A nanobody against ribosome-binding factor A

The site considered here, on ribosome-binding factor A from a Marinimicrobia bacterium, poses a problem of mixed chemistry. A helix presents glutamates and lysines beside a tyrosine and a leucine, and the following loop exposes backbone groups. A binder must cover the nonpolar surfaces while compensating polar groups for the water they lose. All structures and binding effects described are computed rather than measured, and may be mistaken.

Target sequence: MTISINSIKPYKRSTRLSNQIQKILCSIFIKDMLIDNAIISITKVNLSSDIKLANVHISIFTSNNTDPSEILDRIIKEKKEIKYKMGLLLNAKYVPELKFHLDTSMKSYDEINNLLKK

Starting nanobody, numbered sequentially along the chain: QVQLVESGGGLVQAGGSLRLSCAVSGRTFSDLAPGWFRQAPGKEREFVATISSLGRFPLYADSVKGRFTISRDTAKNMVFLQMNSLKIEDTALYYCAVGEFGSGYNARYEDGYDYWGQGTQVTVSS

Predicted complex (target, then binder):
């Protein structure tokens, strides 16, 4: 019986690329996109099966009455610039397209955690 | 049909400066990301500088950082390369290139650029 653990690792290459993309995008949001009154977190990055599309899930918490979707719209308007910078940092010849999604589940977890602490 | 015309090359002494210009015609420039490449005789063409379509993210080859500045004027459909503190090893044929819509290729690679100029010669003498 031959152990085929290494033959399963192709999905680990996709996972490594998505983790790399997540780290790079976090850096871009922190260093290059100064959005006041909001905390932006990338909760996950899902690559398409052909690795041509990265679905980026973003949690946004605002410190004022700003609608998180307005912050997301600002991010979407800069998608080409963000992809460009990501490509330069990724140091890979081909760069996946980006699609941004608002992730609202983080708000529920924070509320539950706060209740449990009381 | 998109056409790129470089100008501003010439002969300059080491330590001097030149400003290269690239005029882009044939379509709207606003969605194109420009780059500069150079090729010395007997060498492979190499990346020099690029800047994102909105001008926010420049990148330079290590060999030119701090000496060269890329810029763009989208209203005039122009790309510029300011070259200061020129060295003999900067001698090369300089190419302007643009790629559409932030292509799927990393902007450091020639593969990401759809349109190329014929080049302008820069010669740095001692």
């Amino acid at each position: 019986m031959t152990i085929s653990i290494n033959s399963i690792k192709p999905y680990k290459r996709s996972t490594r690329l998505s983790n790399q993309i997540q780290k790079i995008l976090c850096s871009i949001f922190i260093k290059d996109m100064l959005i006041d009154n909001a905390i932006i977190s990338i909760t996950k990055v899902n690559l398409s099966s052909d690795i041509k599309l990265a679905n980026v899930h973003i949690s946004i918490f605002t410190s004022n009455n700003t609608d998180p979707s307005e912050i997301l719209d600002r991010i979407i308007k800069e998608k080409k610039e963000i992809k460009y910078k990501m490509g330069l940092l990724l140091n890979a010849k081909y760069v996946p397209e980006l699609k941004f999604h608002l992730d609202t589940s983080m708000k529920s977890y924070d509320e539950i955690n706060n209740l449990l602490k009381k | 049909q998109v056409q790129l015309v470089e100008s501003g090359g010439g002969l300059v002494q080491a330590g001097g400066s030149l400003r290269l210009s690239c005029a882009v015609s044939g379509r709207t420039f606003s969605d194109l990301a420009p780059g500069w490449f150079r090729q010395a005789p007997g060498k492979e063409r190499e990346f020099v500088a690029t800047i994102s379509s909105l001008g926010r993210f420049p990148l330079y080859a290590d060999s030119v950082k701090g000496r060269f500045t890329i810029s763009r004027d989208t209203a005039k459909n122009m790309v510029f390369l300011q070259m200061n503190s020129l060295k003999i090893e900067d001698t090369a044929l300089y190419y302007c290139a643009v790629g559409e819509f932030g292509s799927g290729y990393n902007a450091r690679y020639e593969d990401g650029y759809d349109y190329w100029g014929q080049g302008t010669q820069v010669t740095v003498s001692s």

At the start, the binder's CDR2 loop meets the target helix around Glu81 and Tyr84, while CDR3 follows the target loop around Lys93 and Val95. Each candidate is made from the best design so far and compared with it.

When G104I and Y109L are introduced into the starting design, predicted binding is weakened. Binder Gly104 originally makes a backbone hydrogen bond to target Val95, and binder Tyr109 rests against target Lys93. The candidate cannot be placed reliably, so neither edit can be singled out, and both are dropped.

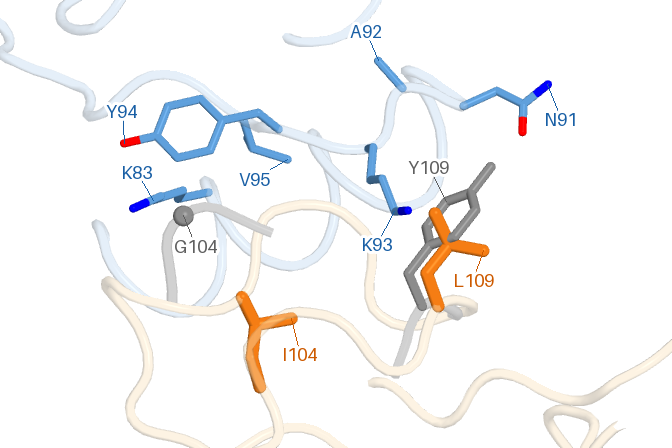
G104I and Y109L overlaid on the earlier pose near target Lys93 and Val95, with old side chains gray, new ones orange and target residues blue. In every panel, a dashed line is a polar contact in that particular model; only those that persist from model to model count as bonds in the text.

Assuming the binder acquires S52L and G55E, the complex is expected to be less stable. Binder Ser52 hydrogen-bonds to target Glu81 and lies against Tyr84, while binder Gly55 only grazes Glu81. Losing a hydroxyl and adding an acid near that glutamate could both be costly, though no dependable pose confirms this. Neither edit is kept.

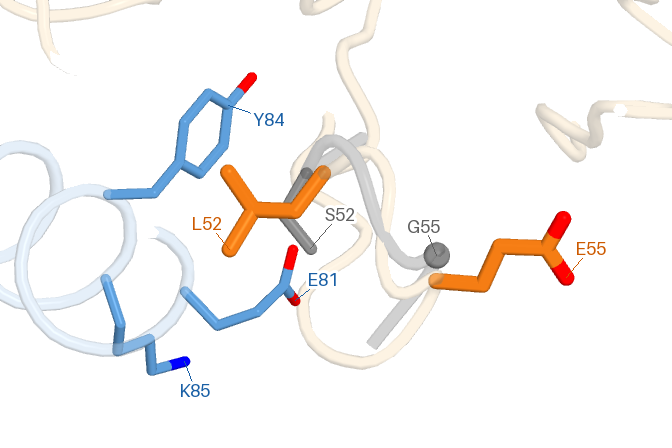
S52L and G55E overlaid on the earlier pose, with target Glu81, Tyr84 and Lys85.

If the binder takes on D31W and S103H, its modelled engagement is impaired. The original residues only brush target Lys80 and Lys83, respectively, and the new arrangement is uncertain, so the contacts leave the loss unexplained. The starting design stands.

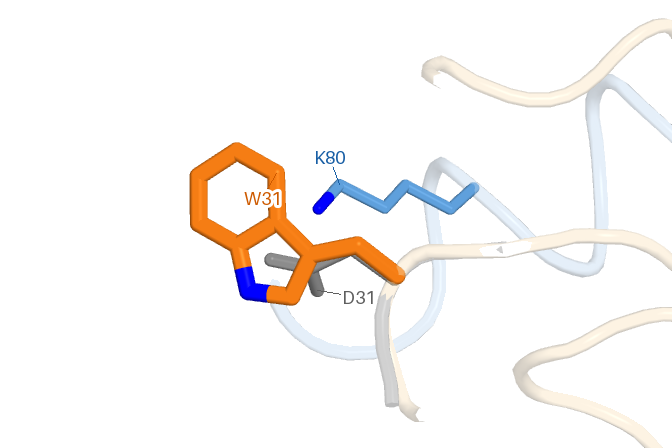
D31W overlaid on the earlier pose, with target Lys80.

The pair A33S and F101D is worth a look, because it improves predicted binding. Binder Ala33 sits against target Tyr84, which the serine scarcely reaches, and position 101 skims target Lys80 before and after. An aspartate may suit that lysine's charge, but the contacts show no clear gain and neither edit is isolated. Both are carried forward.

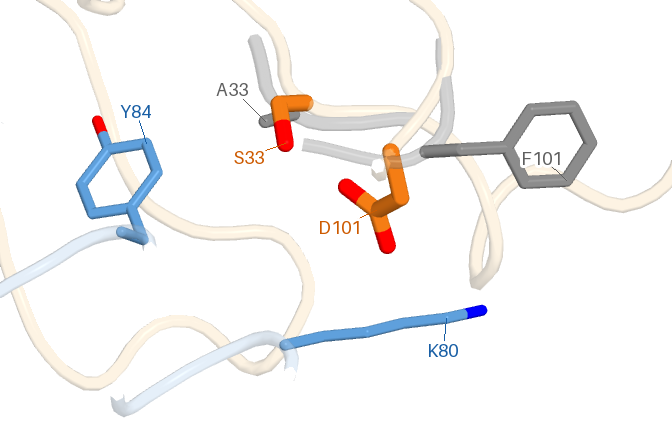
F101D and A33S, with target Lys80 and Tyr84.

On the matter of Y105S, computed binding suffers. The binder's tyrosine leans on target Lys93, whereas serine makes only glancing contacts. The pose shifts and, despite some new contacts, loses backbone hydrogen bonds from binder Ile51 to target Tyr84 and from binder Gly104 to target Val95. The ring may help seat the loop, and it stays.

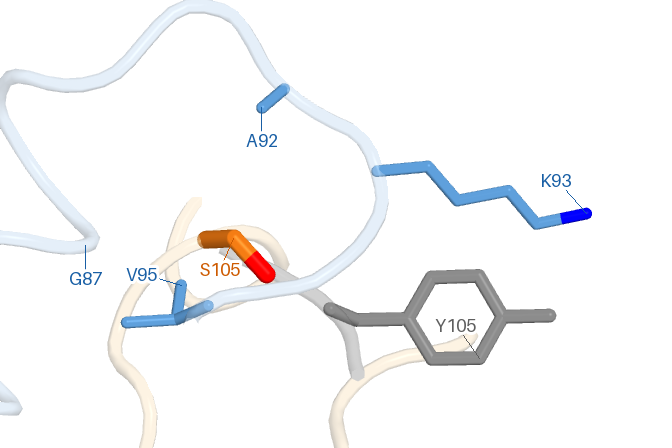
Y105S with the old binder overlaid on the new pose, near target Gly87, Ala92, Lys93 and Val95.

When A107G is introduced, predicted binding is essentially unchanged. Removing the methyl group loosens contact with target Tyr84, as do changes at binder Ile51 and Phe57, while binder Arg56 settles against target Glu81. These effects may offset one another. Alanine is retained.

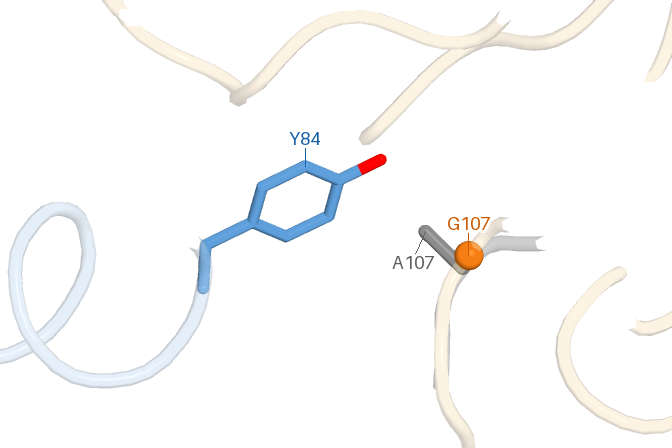
A107G, with target Tyr84.

Assuming the binder acquires G104D, the complex is predicted to be more stable. The backbone hydrogen bond to target Val95 persists, and the new carboxylate forms a salt bridge with target Lys83. Binder Ser52 also gains a backbone hydrogen bond to target Tyr84. These gains apparently outweigh the proximity of binder Asp104 and Asp101 to the like charges of target Glu97 and Glu81, respectively. This candidate becomes the best design so far.

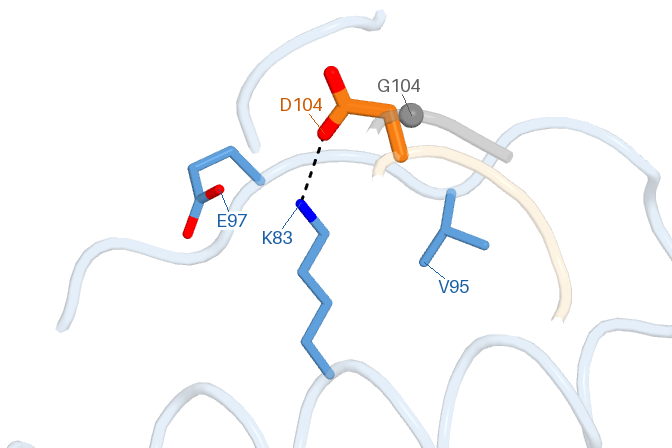
G104D, with target Lys83, Val95 and Glu97.

If the binder takes on N106M, its engagement is expected to be severely impaired. Binder Asn106 hydrogen-bonds through its side chain to the backbone of target Gly87 and Ala92, and through its own backbone to Lys93. Methionine has no side-chain amide to offer, which probably explains why no reliable pose emerges. Asparagine stays.

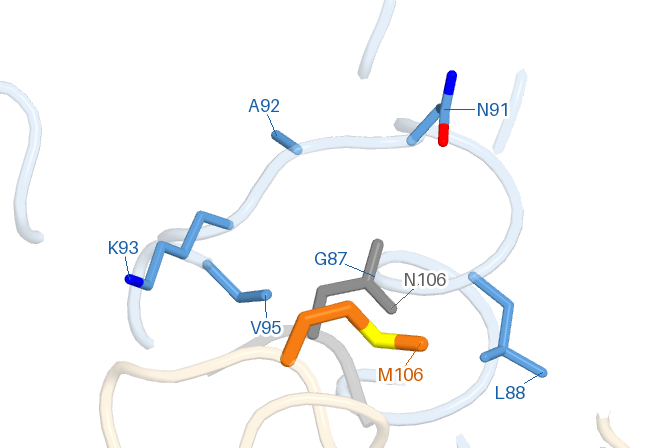
N106M, with target Gly87, Leu88, Ala92 and Lys93.

D104F merits a look, because it impairs modelled binding. Phenylalanine keeps the backbone bond to target Val95 and lies against target Lys52, Tyr94 and Val95, but the salt bridge disappears, along with the backbone bond from binder Ser52 to target Tyr84. Added packing seems a poor exchange for charge pairing here, and the edit is discarded.

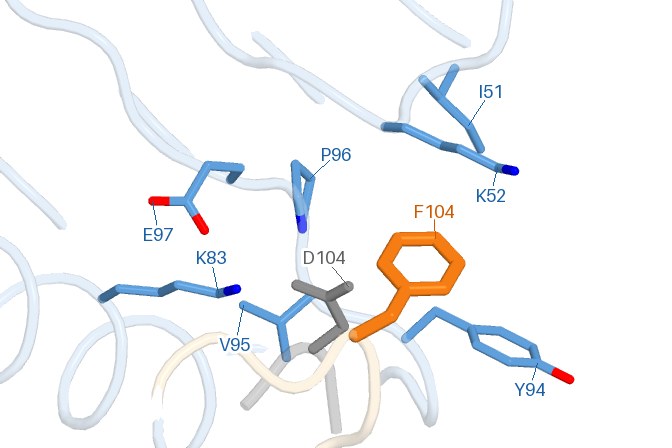
D104F, with target Lys52, Lys83, Tyr94 and Val95.

As for P58T and S103N, predicted binding improves. Binder Thr58 lightly touches target Leu88, where proline had no steady contact, and position 103 keeps a backbone hydrogen bond to target Lys83. Binder Asn106 gains packing against target Gly87, while binder Tyr105 loses its packing against target Lys93. These small changes identify no clear cause. Both edits are carried forward.

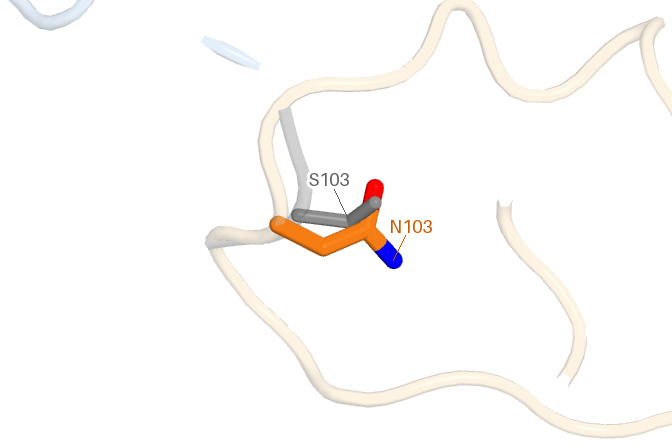
S103N, with no target residue near enough to be drawn.

When Y109F and D111E are introduced, computed binding stays about the same. Both positions still press against target Lys93, and glutamate preserves the aspartate's salt bridge. That lysine appears to accept either version of a ring paired with an acid. The edits are not adopted.

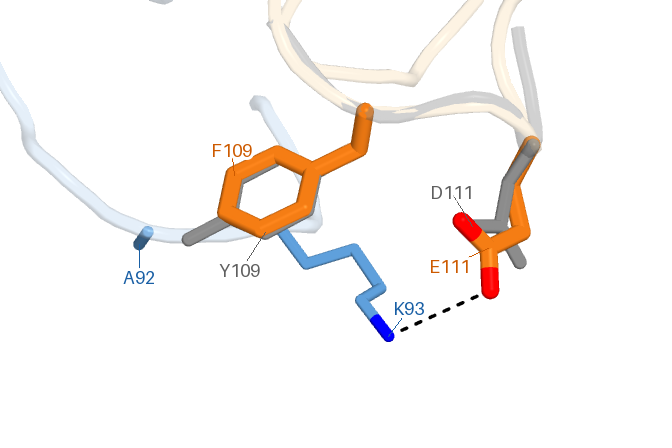
Y109F and D111E, with target Ala92 and Lys93.

Assuming the binder acquires S52W and D104M, the modelled complex is far less stable. The edits remove the hydroxyl that bonds to target Glu81 and the carboxylate that pairs with target Lys83, and tryptophan may crowd the helix. The new pose is uncertain and the loss cannot be apportioned. Both are dropped.

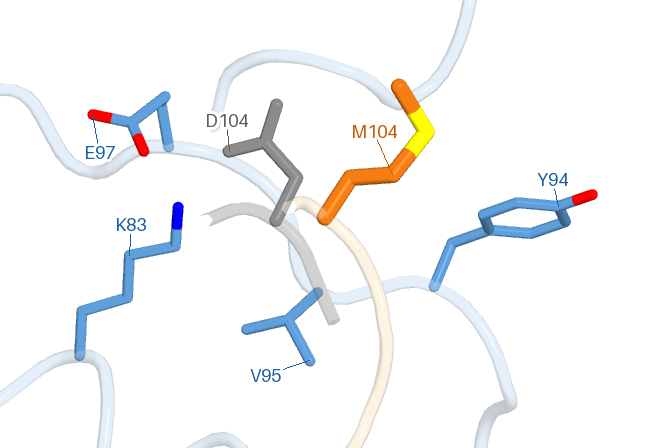
D104M, with target Lys83, Tyr94, Val95 and Glu97.

If the binder takes on D104G, its predicted engagement is greatly impaired. The return to glycine preserves the backbone bond to target Val95, but target Lys83 loses both its salt bridge and its hydrogen bond with the backbone of binder Asn103. This supports a specific role for the aspartate, which is retained.

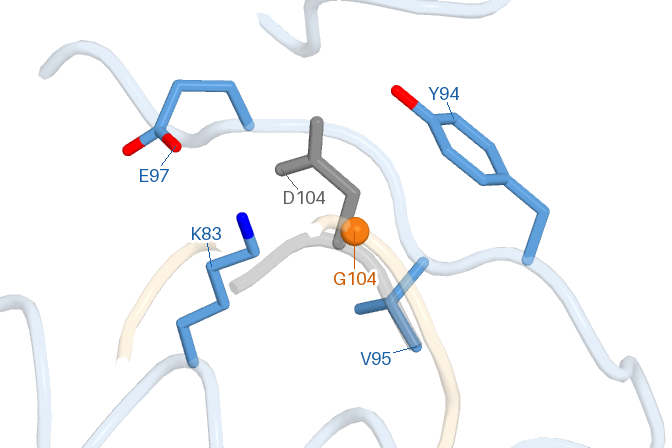
D104G, with target Lys83, Tyr94, Val95 and Glu97.

Y105F is worth a look, because it hardly moves predicted binding. In the best design so far, binder Tyr105 lies against target Tyr94, and phenylalanine does likewise. Taken with the serine candidate, this suggests that the ring matters more than the hydroxyl. Tyrosine stays.

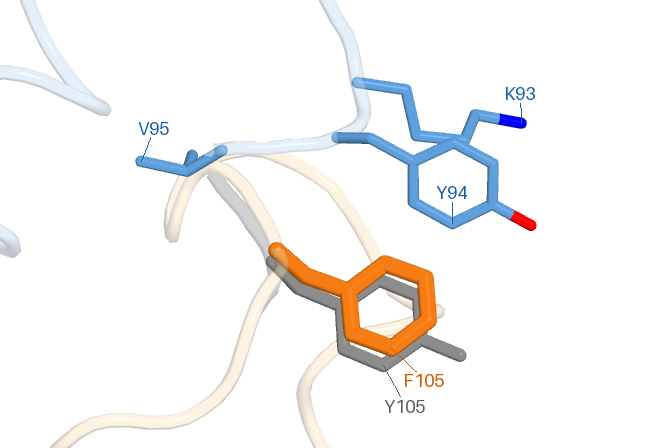
Y105F, with target Lys93, Tyr94 and Val95.

On the matter of G102H, computed binding suffers heavily. Binder Gly102 makes a backbone hydrogen bond to target Lys83, whereas histidine loses it and merely grazes Lys80 and Lys83. Glycine may permit a close approach or a backbone shape that histidine disfavors, and it is kept.

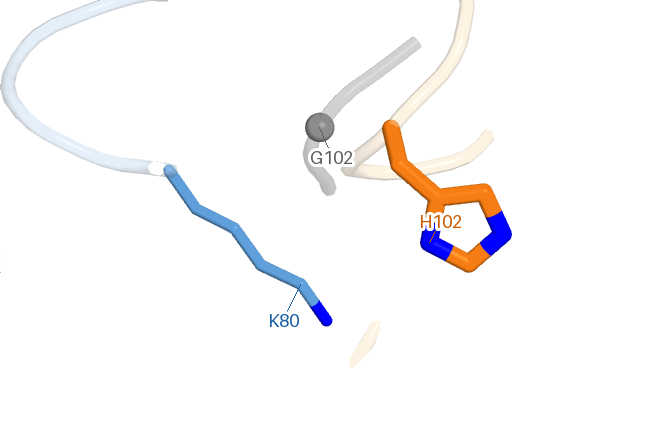
G102H, with target Lys80.

When Y109K is introduced, predicted binding is weakened. The binder's ring rests on target Lys93, but the replacement lysine hardly meets it. Lost packing and repulsion between positive charges are plausible causes, and renewed contact from binder Tyr105 to that lysine evidently does not compensate. The edit is dropped.

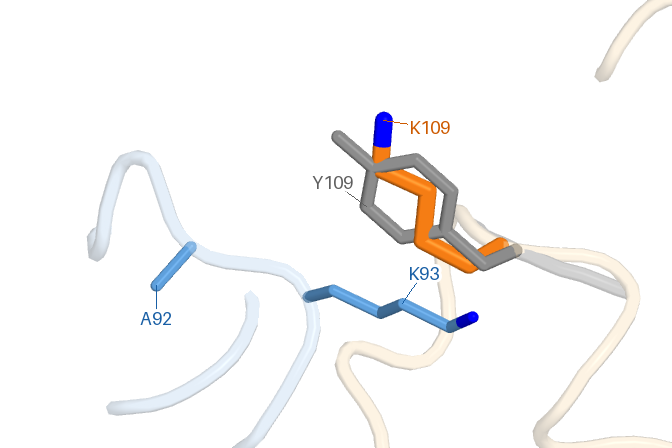
Y109K, with target Ala92 and Lys93.

Assuming the binder acquires I51Q and L54I, the complex is expected to be about as stable as before. Binder position 51 keeps its hydrogen bond to target Tyr84, presumably because it uses the backbone. Position 54 still lies against target Glu81 but loses its backbone bond there, at no evident net cost. Neither edit is adopted.

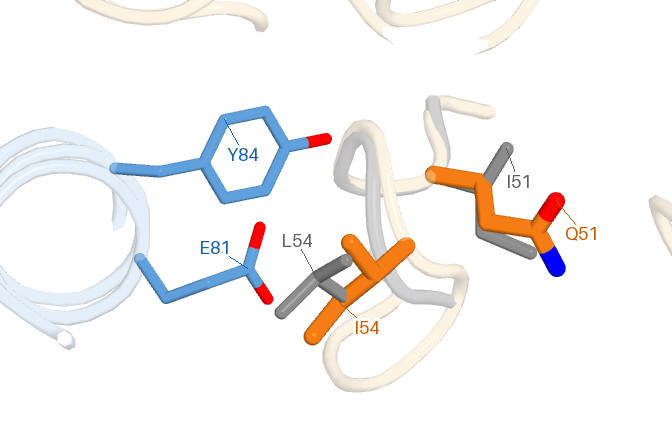
L54I and I51Q, with target Glu81 and Tyr84.

The best design overall carries A33S, P58T, F101D, S103N and G104D. Its interface is modelled with confidence, and it is predicted to bind far better than the starting nanobody.

Final sequence: QVQLVESGGGLVQAGGSLRLSCAVSGRTFSDLSPGWFRQAPGKEREFVATISSLGRFTLYADSVKGRFTISRDTAKNMVFLQMNSLKIEDTALYYCAVGEDGNDYNARYEDGYDYWGQGTQVTVSS

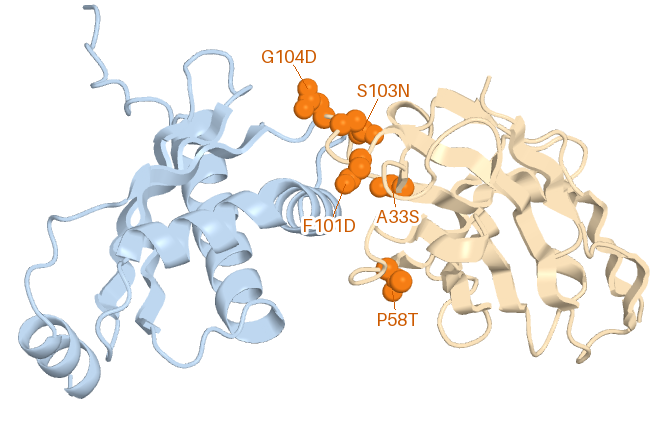
The final complex, with the target pale blue, the binder pale orange and the side chains that differ from the start as orange spheres.

The predictions favor a binder whose CDR3 matches the target's charges and exposed backbone. Target Lys83 is best served by aspartate at binder position 104, supported by backbone bonds from Gly102 and position 103. Binder Asn106 supplies an amide for the backbone of target Gly87, Leu90 and Ala92. Aromatic rings are favored at binder positions 105 and 109, against target Tyr94 and Lys93, and either acid at binder position 111 can pair with that lysine.

In CDR2, the favored design keeps small hydroxyl side chains, with binder Thr50 bonding to target Tyr84 and binder Ser52 and Ser53 to target Glu81. Of these only Ser52 is varied, always alongside another edit, and the benefits of A33S with F101D and P58T with S103N are likewise seen only in pairs. The predictions argue against histidine at binder position 102, giving up the acid at 104 or the amide at 106, serine at 105, lysine at 109 and, more tentatively, bulk at 52.